# Mutating a minibinder against a DUF2750 protein

A tryptophan in a loop, with two aspartates close by in sequence, is the landmark of this site on a DUF2750 domain-containing protein from Gammaproteobacteria. The 89-residue minibinder meets that loop with its third and fourth strands. Strand 3 also pairs with a stretch of target backbone, while helix 2 lies across a neighbouring, partly hydrophobic patch. All structures here are computed, and each mutation's effect is inferred from the predicted interface rather than measured.

Target sequence: MSPEDQKALSNLSAEERYDYLLDAIIKNEQVWTLQSVDGVVLMSSDRVECLPIWPHAELAKEWASGDWDDCYPASIDLDSWMSRWLPGMEEDGYSLAMFPSVNEEGIVMTPAELRDQLETED

Starting binder: ELRLVSELTENGFRLRVEGGNYRVFARSRIEELPDGTYRLTVRYTLTPEDEESAAILAASPGAPEIVSIEITEEEAERIRERRRNLLDQ

Each candidate is made from the best design so far, the incumbent, and compared with it.

1. Arg82Lys is expected to leave affinity about unchanged. On binder helix 2, Arg82 forms a salt bridge with target Glu49 and rests against target Tyr94. The shorter lysine only grazes both, which suggests that these contacts contribute little. The starting design remains the incumbent.

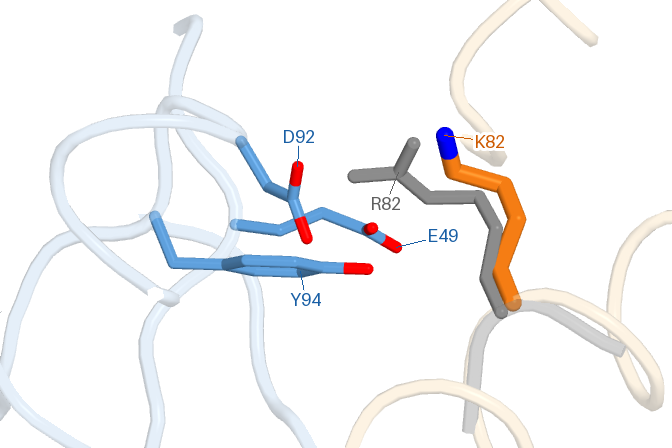
Arg82Lys, with the old side chain in gray, the new one in orange, and target Glu49, Asp92 and Tyr94 in blue. In every panel, a dashed line is a polar contact in that particular model; the description keeps to bonds found in a majority of the models.

2. Glu31Thr is expected to enhance affinity. Neither residue at this strand 3 position makes a lasting contact with the target, although binder Gln89 now touches target Gly88. Threonine suits β-strands, and removing a negative charge may help against an acidic target, but no local contact explains the gain. This candidate becomes the incumbent.

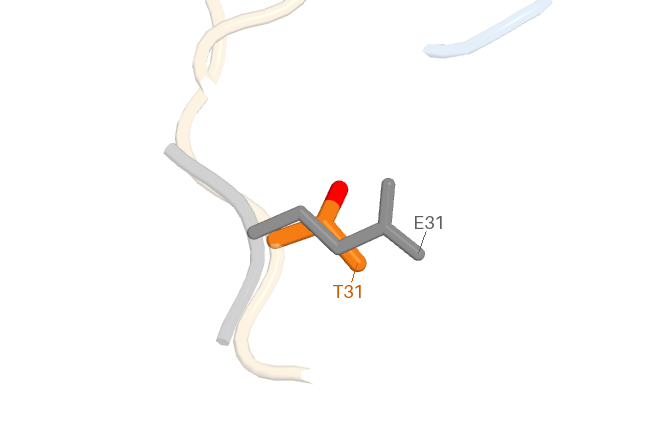
Glu31Thr, with no target residue near enough to be drawn.

3. With Arg29Lys, expected affinity holds steady. Arg29, on strand 3, lies against the target's loop tryptophan, Trp68, hydrogen-bonds to the backbone of target Asp67 and forms a salt bridge with target Asp70. Lysine does all three jobs. Binder Arg23 loses its salt bridge to target Asp46, and binder Arg27 its contact with target Met43, at no apparent cost. The incumbent stays.

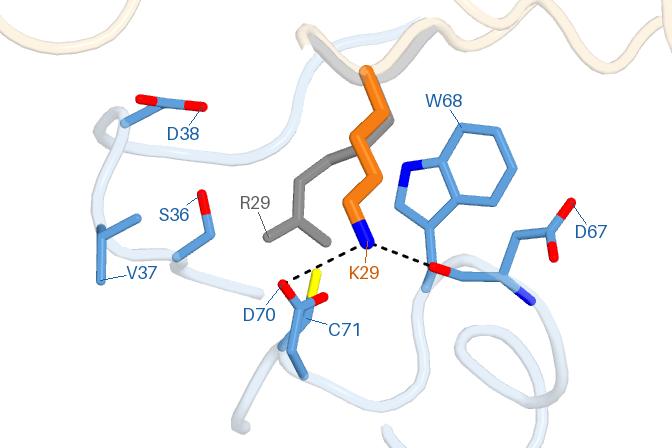
Arg29Lys beside target Asp67, Trp68 and Asp70.

4. Arg43Ile is expected to give a weaker binder and is dropped. Isoleucine on strand 4 still touches target Trp68, as arginine does, so the missing ingredient may be a long, positive side chain near the acidic loop. Elsewhere, binder Leu86 gains contact with target Trp85, and the bridge from binder Arg23 to target Asp46 disappears.

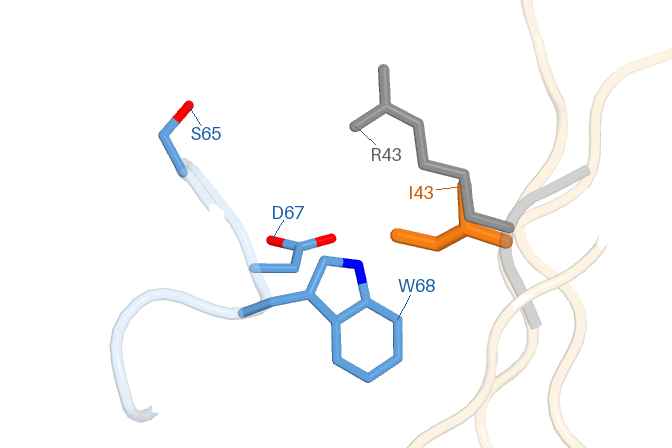
Arg43Ile with target Ser65, Asp67 and Trp68.

5. Thr41His makes no appreciable difference to predicted affinity. This strand 4 threonine only brushes target Asp67 and Trp68, and histidine brushes Trp68 alone, while binder Arg27 slips off target Met43. The position seems peripheral enough to accept a ring without profiting from it, and threonine is retained.

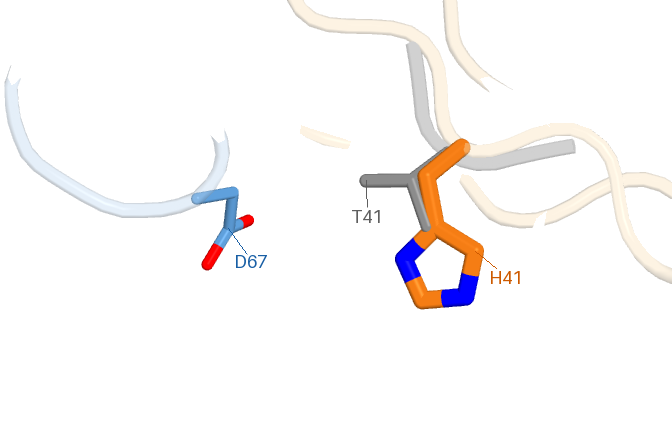
Thr41His near target Asp67.

6. Arg29Gln is expected to reduce affinity sharply. The binder can no longer be placed reliably on the target, so there are no new contacts to interpret. Glutamine can donate hydrogen bonds but cannot replace the salt bridge to target Asp70, which is a plausible part of the loss. The incumbent keeps its arginine.

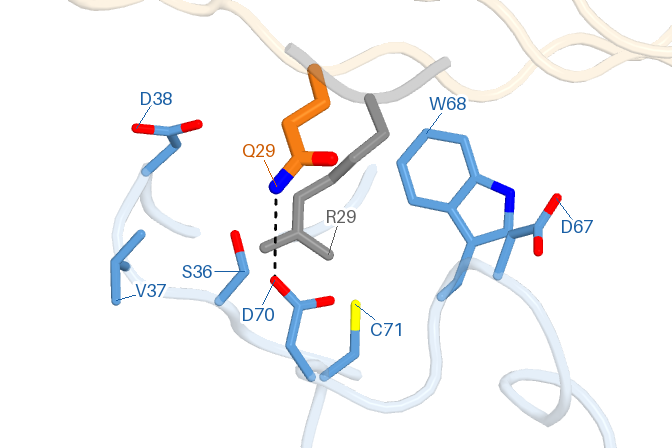
Arg29Gln with nearby target residues, including Asp67, Trp68 and Asp70.

7. Phe25Asp is expected to produce a stronger binder. On strand 3, phenylalanine lies against target Met43, Ser45, Glu105 and Val108. Aspartate gives up Val108, keeps the others and adds a hydrogen bond to Ser45, though it brings a negative charge close to Glu105. Binder Arg23 trades its bridge to target Asp46 for a hydrogen bond to the backbone of target Gly106, and binder Arg27 leaves Met43. The new hydrogen bonds probably outweigh the repulsion and lost packing. This is the new incumbent.

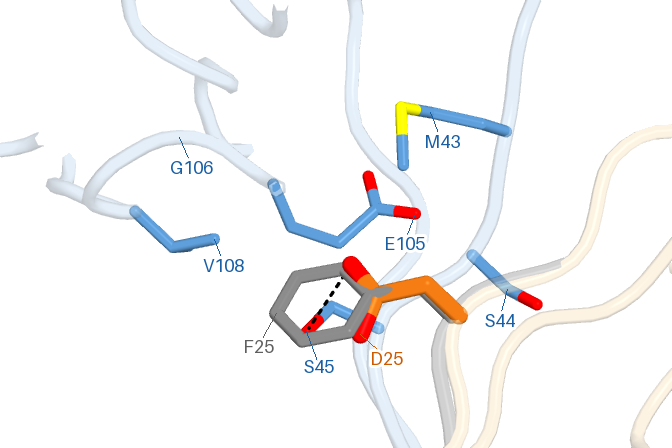
Phe25Asp among target Met43, Ser45, Glu105, Gly106 and Val108.

8. Asp25Glu + Arg82Lys is expected to reduce affinity, and neither mutation is kept. Glutamate preserves the hydrogen bond to target Ser45 but loses target Met43, and binder Arg23 loses its bonds to target Ser45 and Gly106. Lysine still pairs with target Glu49 and touches target Tyr94, without arginine's hydrogen bond to that tyrosine. Since Arg82Lys alone is neutral in the starting design, the longer acid is the likelier cause, though this pair cannot establish it.

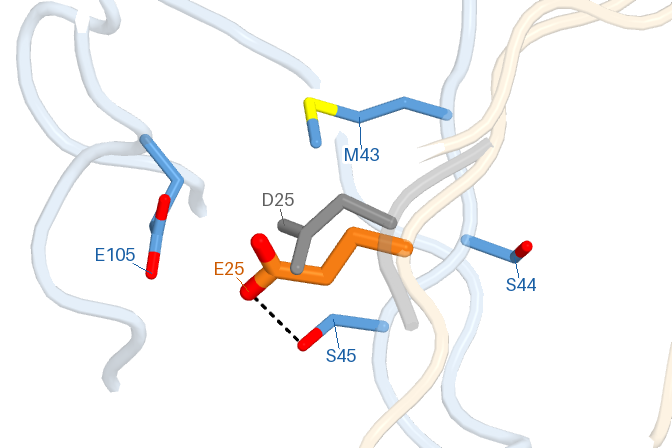
Asp25Glu with target Met43, Ser44, Ser45 and Glu105.

9. Arg27Glu + Thr45Gln is expected to be a weaker binder than the incumbent, which stays. On strand 3, Arg27 lies against target Trp63 and Trp68 and hydrogen-bonds to the Trp63 backbone. Glutamate keeps the packing but cannot donate that bond. On strand 4, glutamine replaces threonine's hydrogen bond to target Glu105 with one to the backbone of target Val102. New bonds from binder Arg43 and Thr47 apparently do not compensate, and the loss cannot be assigned to either mutation alone.

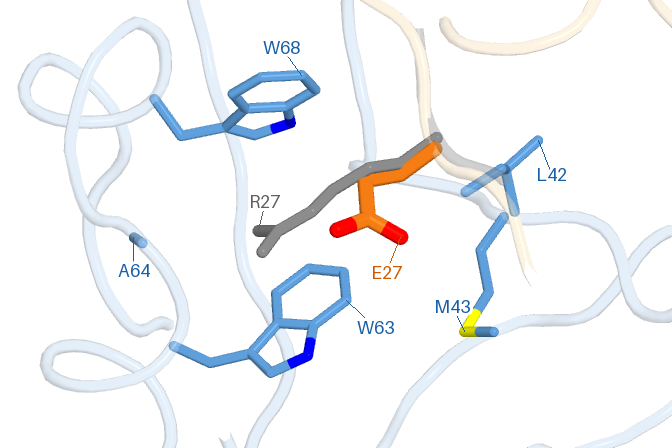
Arg27Glu beside target Met43, Trp63 and Trp68.

10. Arg29Lys, now in a binder carrying Asp25, is again expected to bind about as well as the incumbent. Lysine reproduces the contacts with target Asp67, Trp68 and Asp70, and binder Arg84 gains a salt bridge to target Asp38. A flexible chain with a positive tip seems sufficient here. The mutation is not carried forward.

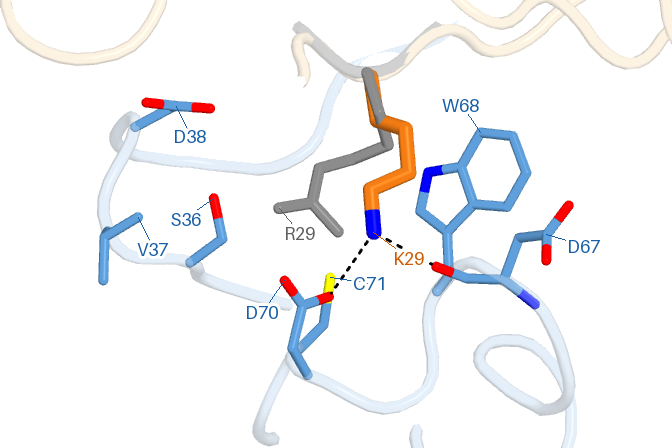
Arg29Lys with target Asp38, Asp67, Trp68 and Asp70.

11. For Arg43Lys, predicted affinity is essentially the same, so the incumbent stands. Lysine leans on target Trp68 just as arginine does. Isoleucine also makes that contact yet fares worse, which points to charge or flexibility as the useful property.

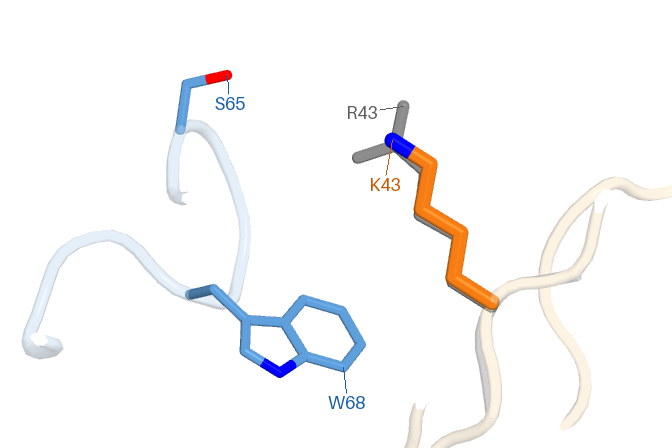
Arg43Lys next to target Ser65 and Trp68.

12. Arg29Tyr is expected to reduce affinity and is set aside. The ring lies against target Asp67 and Trp68, but the backbone hydrogen bond and the salt bridge to target Asp70 are gone. Binder Arg43 picks up a bridge to Asp67, while binder Arg84 loses its bond to the backbone of target Val37. Aromatic packing appears a poor substitute for the polar contacts.

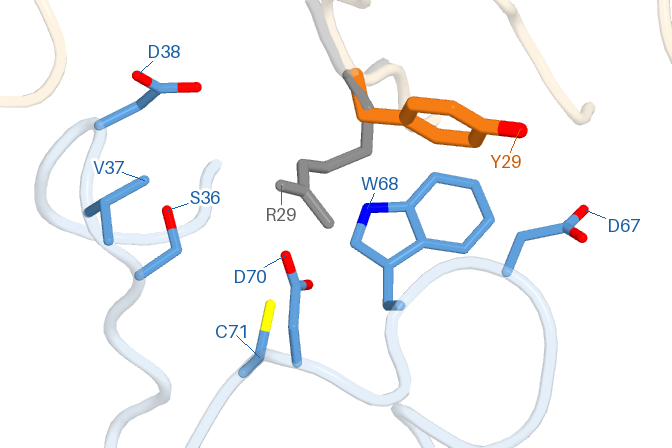
Arg29Tyr alongside target Asp67, Trp68 and Asp70.

13. Arg27Phe + Leu86Asp is expected to be a far weaker binder, with no dependable bound arrangement. Phenylalanine cannot make arginine's hydrogen bond to target Trp63. On helix 2, aspartate puts a charge where leucine nestles against target Val40, Leu42 and Tyr94, and burying a carboxylate is usually costly. Either mutation or both could be responsible, and both are discarded.

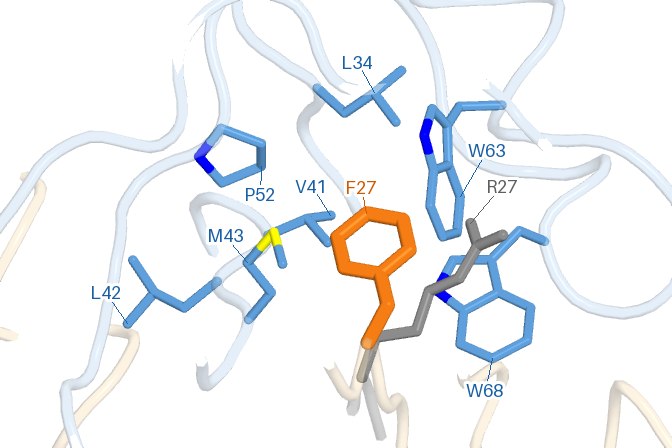
Arg27Phe with target Leu42, Met43, Trp63 and Trp68.

14. Arg29Glu lowers the expected affinity, leaving the incumbent in place. Glutamate still touches target Trp68, but loses the bond to the target Asp67 backbone and faces target Asp70 with a like charge. Binder Arg43 and Arg84 respond as they do to tyrosine. Every replacement here that lacks a positive charge fares worse, although charge does not explain why glutamine suffers more than glutamate.

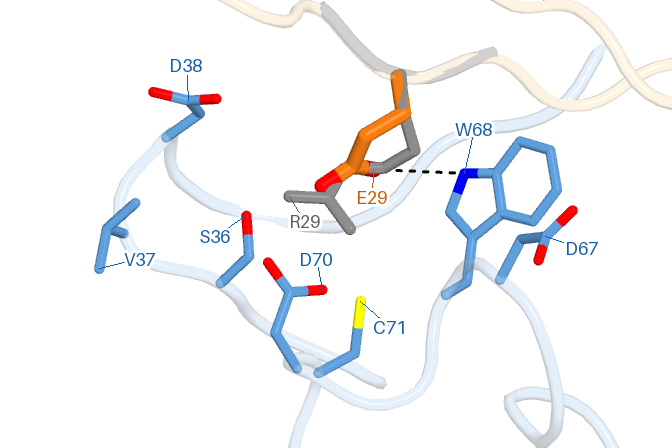
Arg29Glu near target Asp67, Trp68 and Asp70.

15. Arg14Ser + Ala26Val is expected to enhance affinity, and the pair is carried forward. On strand 2, Arg14 presses against target Arg47, positive against positive, whereas serine hardly reaches it. On strand 3, valine keeps alanine's main-chain hydrogen bond with target Ser44 and is generally a better strand former. Binder Asn11 and Thr41 also gain contacts with target Glu49 and Asp67, respectively. Reduced repulsion and a steadier strand are both plausible, but their shares cannot be separated.

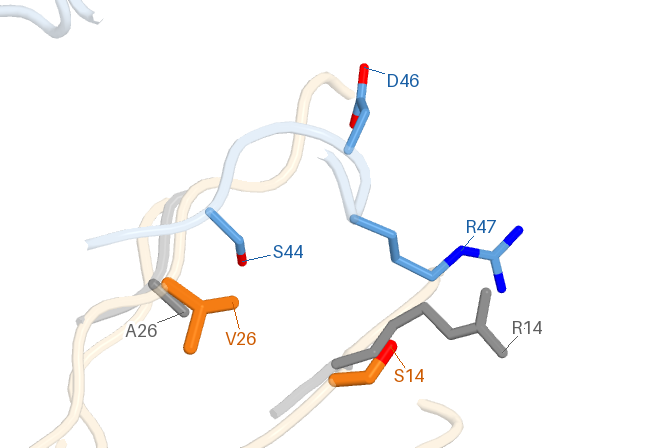
Arg14Ser + Ala26Val with target Ser44, Asp46 and Arg47.

16. Asp25Arg is expected to reduce affinity greatly. Its own contacts do not explain this: arginine retains those with target Met43, Ser45 and Glu105, turns the Glu105 repulsion into a salt bridge and bonds to the backbone of target Gly106. However, binder Arg23 loses its bonds to Ser45 and Gly106, as in the candidate carrying Glu25, and binder Asn11 leaves target Glu49. A long side chain here may displace Arg23. Aspartate stays.

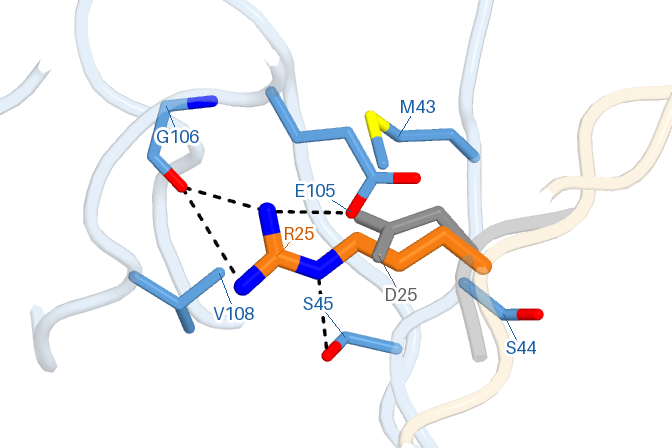
Asp25Arg among target Met43, Ser45, Glu105 and Gly106.

17. Val26Thr is expected to yield a weaker binder and is not adopted. The main-chain bond with target Ser44 survives, but binder Asn11 and Thr41 lose their packing against target Glu49 and Asp67. Both side chains are β-branched and similar in size, so valine's nonpolar character may help hold the sheet in position.

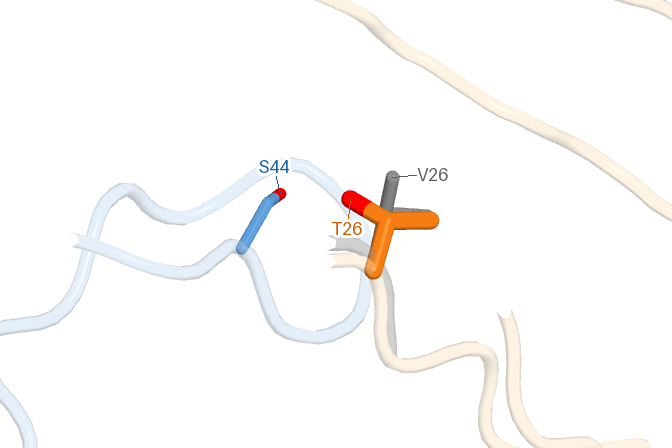
Val26Thr beside target Ser44.

The best design is candidate 15, which carries Arg14Ser + Phe25Asp + Ala26Val + Glu31Thr. It is expected to be a far stronger binder than the start, and its interface is predicted with confidence.

Final binder: ELRLVSELTENGFSLRVEGGNYRVDVRSRITELPDGTYRLTVRYTLTPEDEESAAILAASPGAPEIVSIEITEEEAERIRERRRNLLDQ

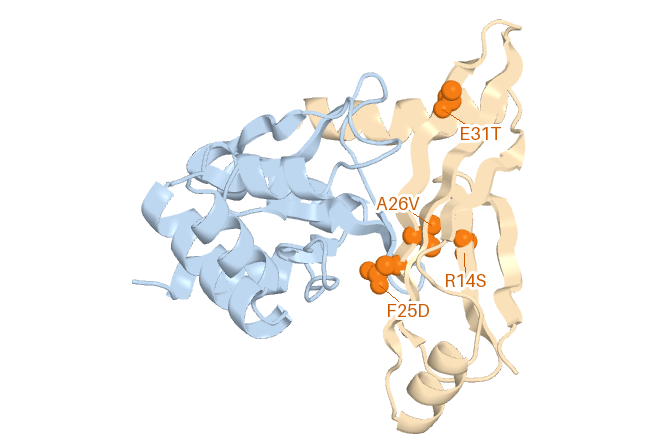
The final complex, with the target in pale blue, the binder in pale orange and the side chains that differ from the start as orange spheres.

The predictions favor a binder whose strand 3 pairs with the target backbone, through binder Val24 and Val26 opposite target Asp46 and Ser44. Valine is preferred to threonine at binder position 26. Position 25 does best with a short aspartate, which bonds to target Ser45 and seems to leave binder Arg23 room to reach target Gly106. Threonine is favored over glutamate at position 31, despite making no steady contact.

Around target Trp68 and its flanking aspartates, the preference is for long, positive side chains, with arginine or lysine serving at binder positions 29 and 43. The best design also keeps Arg27 against target Trp63, Thr45 bonded to target Glu105 and Leu86 on the hydrophobic patch, and it places a small, neutral Ser14 by target Arg47. The evidence for those four comes only from paired mutations.

The predictions argue against removing the positive charge at binder position 29 or 43, and against a long side chain at position 25, even one that offers a salt bridge.